Target: a bacterial DUF1330 domain-containing protein.

Target sequence: MAHIDPEREAWEAFKSLPRDQPIHMLNLIRLKPKAEYPEGHPDHGKDLTGLDAYRAYGRTTAPIFKRLGGRQVWAGKPQVMVTGPQSEAWDLAFIAEYPNADAFIAMVRDPEYRELVQHRTAGVADSRLLRLSPLEPGEGFGE

Starting minibinder sequence: QSFGSFKSREDYQEYIRRMERRIAEVEARLKEARASGASEDEIEEIAAELEDLEDLKLLAKMAAPYSQ

A model of the two together, with the target as the first chain:
Amino acid sequence: MAHIDPEREAWEAFKSLPRDQPIHMLNLIRLKPKAEYPEGHPDHGKDLTGLDAYRAYGRTTAPIFKRLGGRQVWAGKPQVMVTGPQSEAWDLAFIAEYPNADAFIAMVRDPEYRELVQHRTAGVADSRLLRLSPLEPGEGFGE
Amino acid sequence: QSFGSFKSREDYQEYIRRMERRIAEVEARLKEARASGASEDEIEEIAAELEDLEDLKLLAKMAAPYSQ
């Protein structure tokens, strides 16, 4: 018997799903009040908000995202959690579409993306990243 | 522990150190396999393990609220 890290288990599950069809990546983001960059980063010690950092992440990674065929297909402004714990309040919500899972994997593996992800870490207090298969609205849950 | 469930900066840093140690071990195995003339299949298998570890390290950095 092998002990499997939950992180490894989730990534293996992601890679074992179909890789040749469009995917939607649902993002729920909670931002830090103040961005937290490590010592040595050019933005360390600046008076930046978490949103400023997240915007820097979005701006700087956009060329990579678009080159791989990614696009934002849905966005909503979170307002209130009607049910669930108040600690799960979110600041940003959106869905990114990739033409297939290999495009998402290629982005995660891109060396420039890997450097730029520091902006995201600096700004994000908590997040959810959920892979979905696209469905047509209004038909999804019945027989 | 799962992605996005680090309990503290120390917990995250320990995870990253473990990942970096494992990466270094697999890199050494890959270097040795190439130097000793291991089969292409064995080399590809080790390289795939290394790639997976780098993926997990990146995803942990995306999930955690800590910069280091």
């Amino acid at each position: 018997m092998a002990h499997i890290d939950p992180e490894r288990e989730a990534w293996e599950a992601f890679k074992s799903l179909p890789r040749d069809q469009p995917i939607h990546m649902l993002n729920l983001i909670r931002l830090k009040p103040k961005a937290e960059y490590p010592e040595g980063h050019p933005d360390h010690g600046k008076d930046l908000t978490g949103l400023d950092a997240y915007r820097a992440y979005g701006r700087t990674t956009a060329p990579i995202f678009k080159r791989l065929g990614g696009r934002q297909v849905w966005a909503g402004k979170p307002q209130v959690m009607v049910t669930g714990p108040q600690s799960e309040a979110w600041d940003l919500a959106f869905i990114a579409e990739y033409p297939n899972a290999d495009a998402f994997i290629a982005m995660v593996r891109d060396p420039e993306y890997r450097e730029l992800v520091q902006h995201r870490t600096a700004g994000v207090a908590d997040s959810r990243l959920l892979r979905l298969s696209p469905l047509e609205p209004g038909e999804g849950f019945g027989e | 522990q799962s992605f996005g469930s680090f309990k503290s900066r120390e917990d995250y840093q320990e995870y990253i150190r473990r990942m970096e140690r494992r990466i270094a071990e697999v890199e050494a195995r890959l270097k040795e396999a190439r130097a000793s003339g291991a089969s292409e299949d064995e080399i590809e298998e080790i390289a795939a393990e290394l790639e997976d570890l780098e993926d997990l390290k990146l995803l942990a950095k995306m999930a955690a609220p800590y910069s280091q």

All structures and outcomes below were computed, not measured at the bench.

## Trial 1

Grafting Y66D onto the starting design left its predicted grip about the same. In the binder's C-terminal tail, tyrosine had only grazed target T121, and aspartate only grazed target E36, so little was lost or gained. The start remained the incumbent.

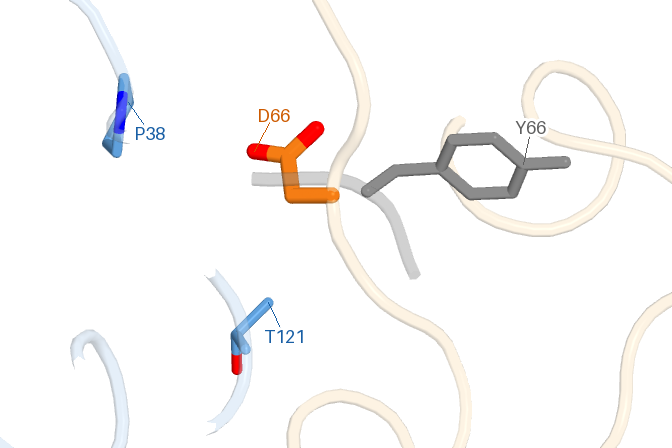
Y66D near target P38 and T121, with the old side chain gray, the new one orange and target residues blue. Only one of the repeated predictions is pictured each time, with dashes for its possible hydrogen bonds; some don't hold up in repeat predictions, and the text doesn't count them.

## Trial 2

The L56H variant was predicted to bind about as tightly as the incumbent and was not kept. Leucine, in helix 2, had packed against target R8 and W11; histidine retained only R8. The pose shifted, and binder D52 lost its salt bridge to target K15, among other losses. The contacts did not explain why this cost so little.

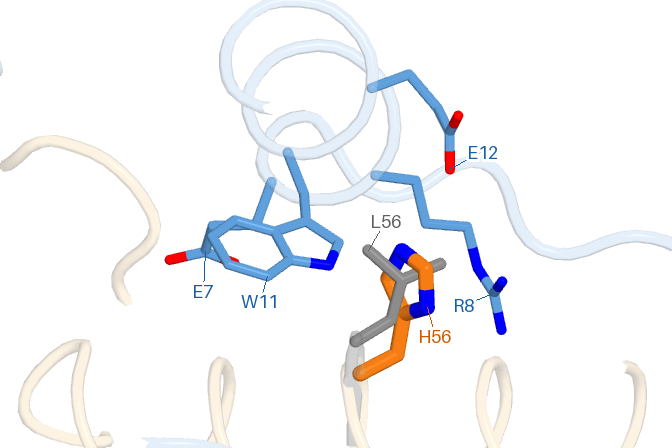
L56H with target E7, R8, W11 and E12.

## Trial 3

In a word, the prediction for F6K+D55W was worse, and the pair was dropped. D55, in helix 2, had hydrogen-bonded to target W11 and formed salt bridges with target R109 and R114. Tryptophan replaced these bonds with wider packing, reaching target F104, I105 and V108, and the pose shifted. K6, in the N-terminal loop, paired with target D126 but sat near the like-charged R128. Losing the aspartate's bonds was a plausible cause, though neither edit was tested alone.

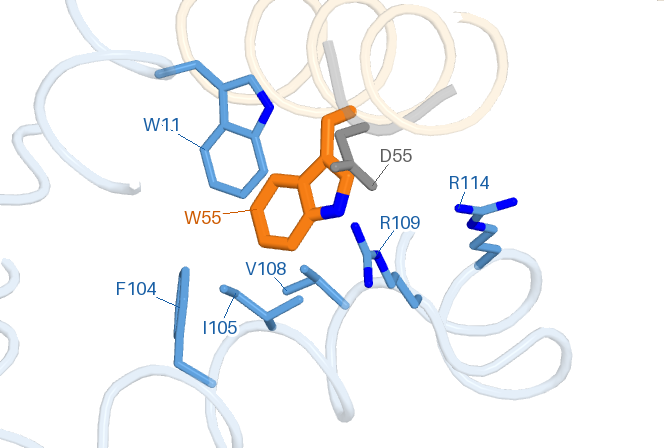
D55W with target W11, F104, I105, V108, R109 and R114.

## Trial 4

With L58Q, the modelled complex seemed about as tightly bound, so the incumbent stood. Glutamine kept this helix 2 position against target V108 and R114 but lost V117, suggesting that the patch did not strictly need leucine.

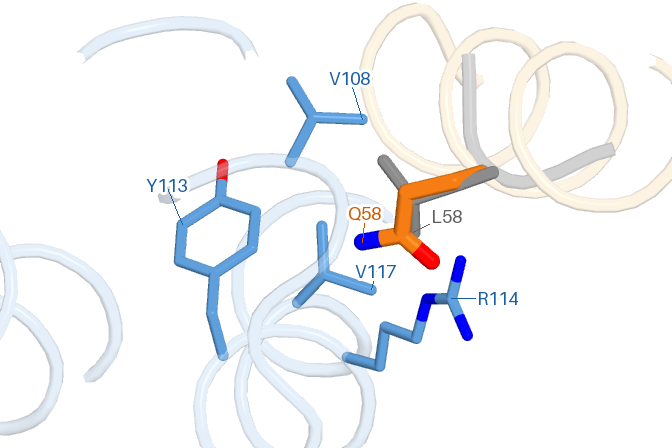
L58Q with target V108, Y113, R114 and V117.

## Trial 5

Y15T had no clear effect on predicted binding and was not kept. The helix 1 tyrosine had rested on target E7, whereas threonine made no lasting contact. That packing apparently contributed little.

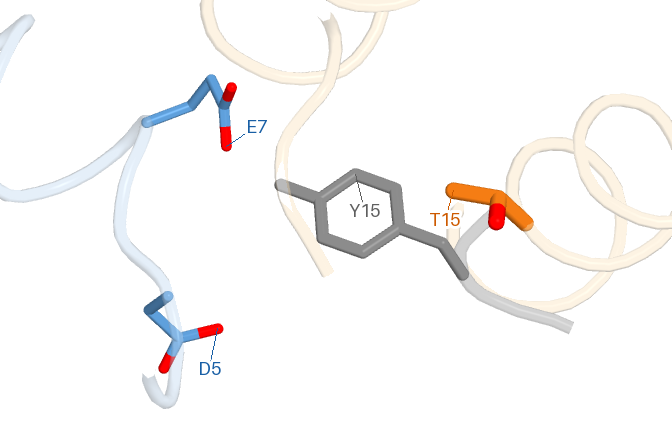
Y15T with target D5 and E7.

## Trial 6

The S2K+Y15R+L58Q variant was expected to bind about as well as the incumbent, which stayed. K2 merely brushed target E7, R15 formed a salt bridge with it, and Q58 again lost target V117. The new charge pair brought no net gain, perhaps because water competes well for such groups.

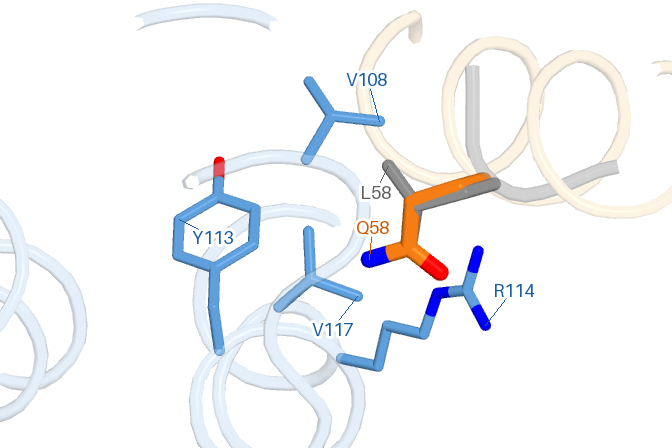
L58Q with target V108, Y113, R114 and V117.

## Trial 7

Adding Y15R+K61S left the incumbent's predicted grip essentially unchanged, and neither edit was kept. R15 again paired with target E7. In helix 2, serine preserved the backbone hydrogen bond from position 61 to target T121, a bond that did not require the lysine side chain.

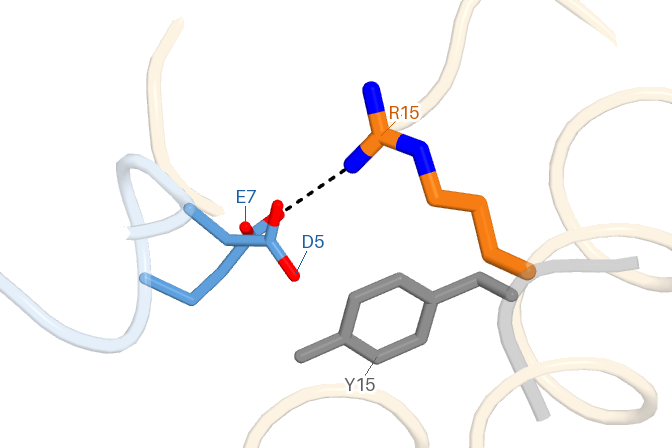
Y15R with target D5 and E7.

## Trial 8

The Y15V+L56Q variant was predicted to bind less tightly than the incumbent and was discarded. V15 lost target E7, Q56 kept target R8 but lost W11, and the pose shifted. Since Y15T had been tolerated, suspicion fell on the flexible, polar glutamine. However, H56 had lost W11 without penalty, so that loss alone was not an explanation.

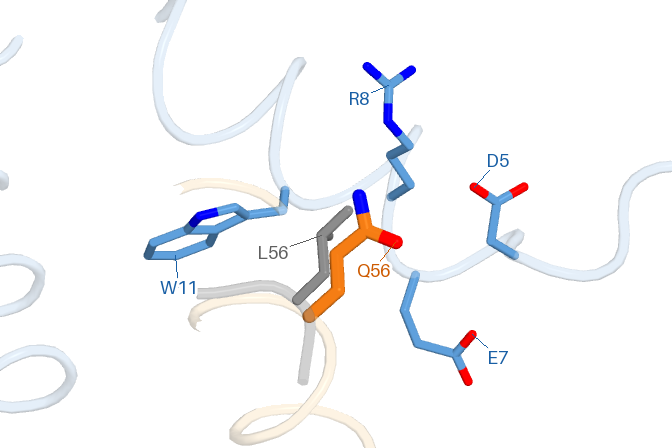
L56Q with target D5, E7, R8 and W11.

## Trial 9

The computed verdict on E54A+P65E was neutral, leaving the incumbent in place. Position 54, in helix 2, only skimmed target R114 before and after. In the tail, P65 had packed on target A125 and made a backbone hydrogen bond to target K32. Glutamate instead lay against target D126, with no net penalty despite their like charges.

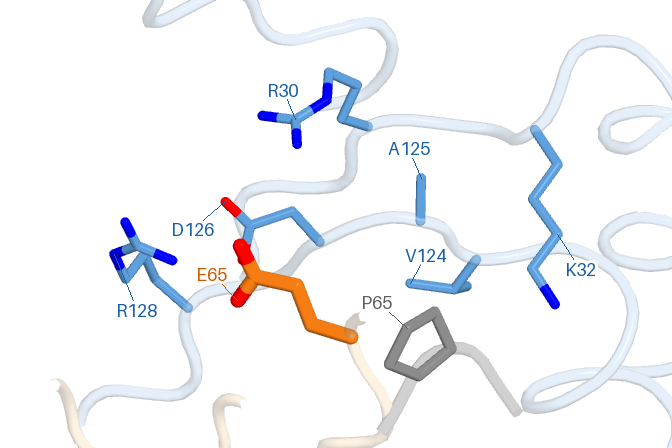
P65E with target R30, K32, V124, A125, D126 and R128.

## Trial 10

With P65T, the predicted complex seemed just as tightly bound, and the edit was set aside. Threonine also traded the proline's contacts for packing on target D126, suggesting an adaptable tail.

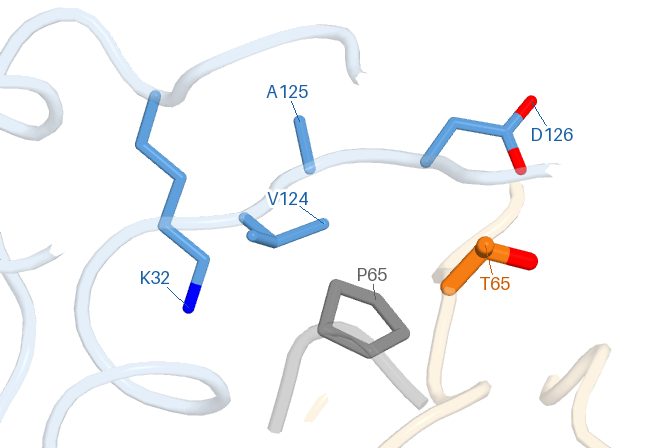
P65T with target K32, V124, A125 and D126.

## Trial 11

E51A+S67R made little difference to predicted binding and was not kept. Alanine removed a helix 2 salt bridge to target R109. Arginine gave up the tail serine's packing on target P38 and its hydrogen bond to the backbone of target E36. Both sets of contacts appeared dispensable.

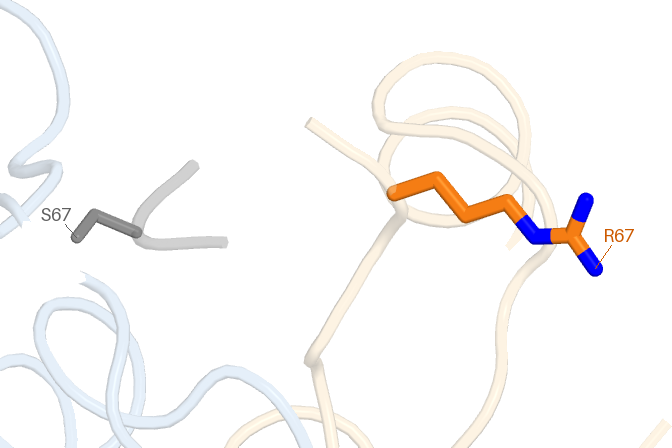
S67R, with the old binder laid onto the new pose and no target residue close enough to draw.

## Trial 12

The Y66G variant was expected to bind more tightly than the incumbent, and replaced it. Glycine made no persistent contact where tyrosine had grazed target T121, and binder Y15 lost its packing on target E7, so the contacts did not account for the gain. Because aspartate here had been neutral, glycine's backbone freedom seemed a likelier reason than simply removing the ring.

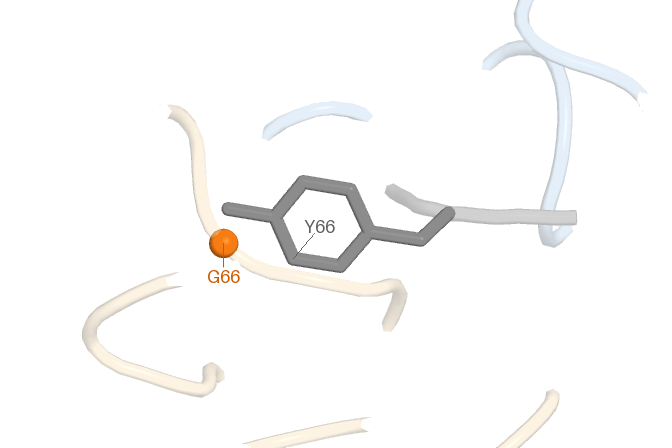
Y66G, with the old binder laid onto the new pose and no target residue close enough to draw.

## Trial 13

Grafting L56V+L59G onto the incumbent sharply loosened its predicted grip, and the pair was dropped. Both helix 2 leucines had packed on target W11, and L56 on target R8 too. The variant could not be placed reliably, so its contacts were unknown. Shrinking both probably removed much of the cover over W11, and glycine may also have destabilized the helix.

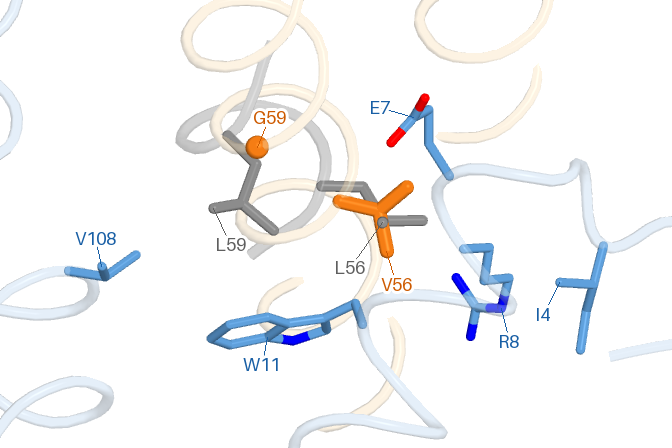
L56V+L59G with target I4, E7, R8, W11 and V108.

## Trial 14

The Y15I+M62Q variant was predicted to bind about as tightly as the incumbent, which stayed. I15 lost the tyrosine's contact, by then with target I4. In helix 2, Q62 kept methionine's packing and backbone bond to target R120 and added hydrogen bonds to target Y113 and R120. These may have only repaid the cost of taking an amide out of water.

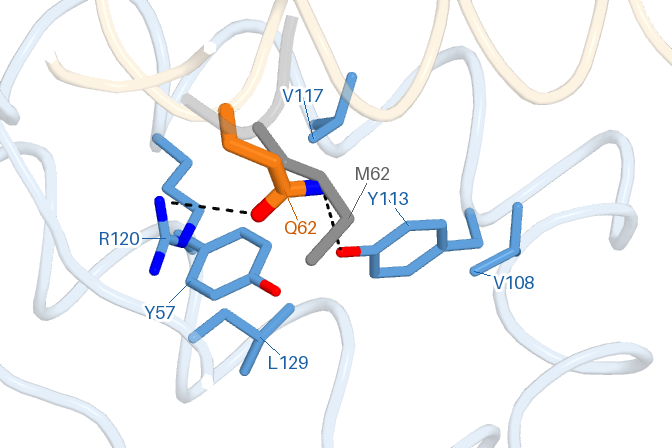
M62Q with target Y57, V108, Y113, V117, R120 and L129.

## Trial 15

In a word, R22A+L58V was predicted to be better, and it became the incumbent. Alanine removed a helix 1 positive charge near target R8. Valine kept target V108, Y113 and R114 but lost V117, while binder L56 gained packing on target E7 and binder M62 on target F104 and Y113. Reduced repulsion, closer seating of helix 2, or both could have been responsible.

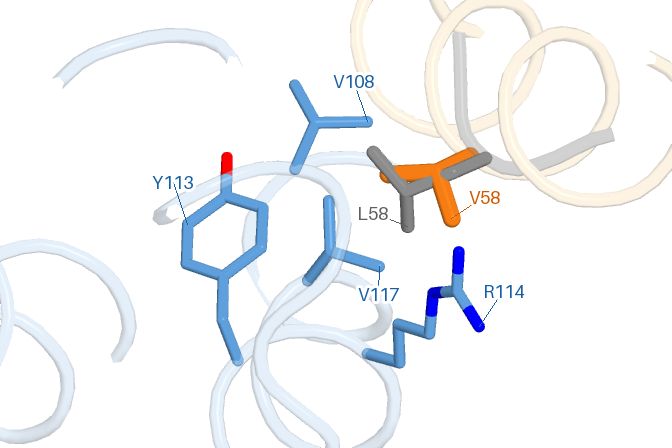
L58V with target V108, Y113, R114 and V117.

## Trial 16

With Q1F+G4T+K61V, the modelled complex seemed far more loosely bound, and the edits were discarded. F1 made no lasting contact, where glutamine had brushed target E7. T4 lost the N-terminal loop's backbone hydrogen bond with target S127, which may have needed glycine's flexibility. V61 kept its backbone bond to target T121 but lost V117, and binder M62 came away from target F104 and Y113. No single edit could be blamed.

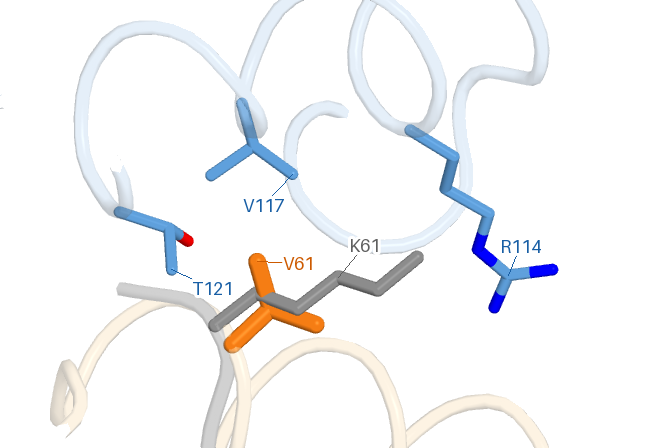
K61V with target R114, V117 and T121.

## Trial 17

E49Y+K61V+M62Q greatly weakened predicted binding and was dropped. In helix 2, E49 had grazed target R8, K61 had contacted target V117 and T121, and M62 had packed on target F104, Y113 and R120. No dependable pose emerged for comparison. K61V had now appeared in two large losses, whereas K61S and M62Q had been tolerated in earlier backgrounds. A branched side chain near the helix end was therefore a suspect, though never isolated.

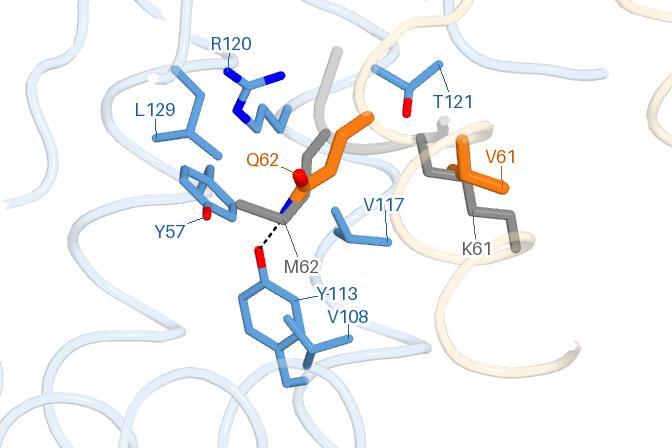
K61V+M62Q with target Y57, V108, Y113, V117, R120, T121 and L129.

## Trial 18

The D55R+P65A variant was expected to bind far less tightly than the incumbent and was not kept. The binder took a different pose, with R55 against target R19 and the aspartate's bonds to target W11, R109 and R114 gone. A65 lost the proline's packing on target T121. As position 65 had tolerated other edits, reversing the charge beside two target arginines was the likelier cause.

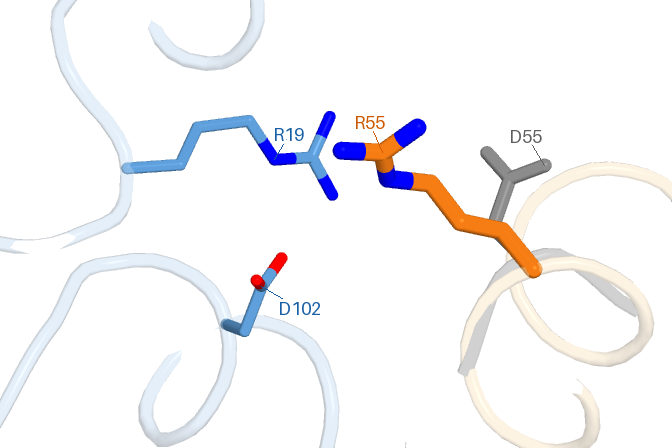
D55R with target R19 and D102, the old binder laid onto the new pose.

## Trial 19

Adding Y12W+D52M+A63Q improved the incumbent's predicted grip, and all three edits were kept. W12, in helix 1, packed on target T121 as tyrosine had. In helix 2, D52 had formed salt bridges with target R8 and K15 but sat near the like-charged E12; methionine instead packed on target R8, W11 and E12. Q63 kept a backbone bond to target S127 and added hydrogen bonds to target D126 and the S127 backbone. Binder E49 also gained a salt bridge with target R8. Extra nonpolar cover, less repulsion and new hydrogen bonds could each have helped.

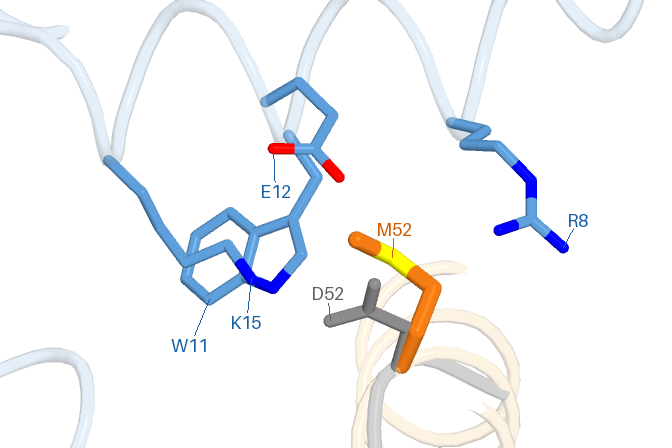
D52M with target R8, W11, E12 and K15.

## Final design

The best design carried Y12W+R22A+D52M+L58V+A63Q+Y66G. Its interface was modelled with confidence, and it was predicted to bind far better than the start.

Final sequence: QSFGSFKSREDWQEYIRRMERAIAEVEARLKEARASGASEDEIEEIAAELEMLEDLKVLAKMQAPGSQ

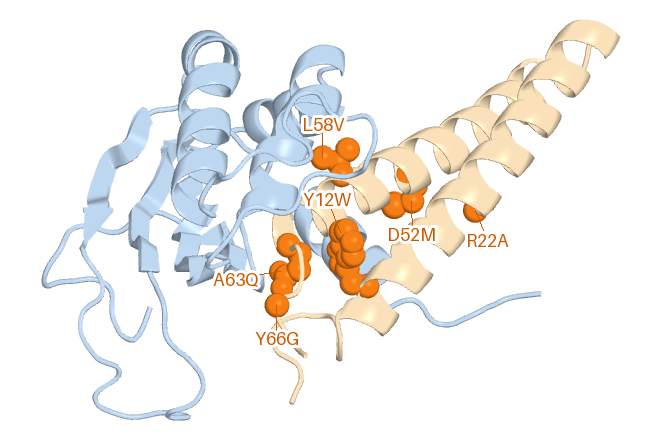
The final complex, with the target pale blue, the binder pale orange and side chains that differ from the start as orange spheres.

## What the target wants

The predictions favored an interface carried by binder helix 2, with aspartate at 55 bonding to target W11, R109 and R114. Around it they favored nonpolar side chains: M52, L56 and L59 over target W11, a compact V58 against target V108 and Y113, and M62 against target F104 and R120, although glutamine was tolerated at 58 and 62. Further along, they favored K61 against target V117, a hydrogen-bonding Q63 at target D126 and S127, and a flexible G66, whose backbone finally bonded to target A125. Binder positions 15, 51, 65 and 67 appeared permissive.

The predictions argued against a bulky or positive residue at binder position 55 and against shrinking L56 and L59 together. More tentatively, they disfavored glutamine at 56, valine at 61, replacing G4, and placing like charges near target R8 or E12. Apart from Y66G, every gain or loss came from combined edits, so these preferences remained inferences.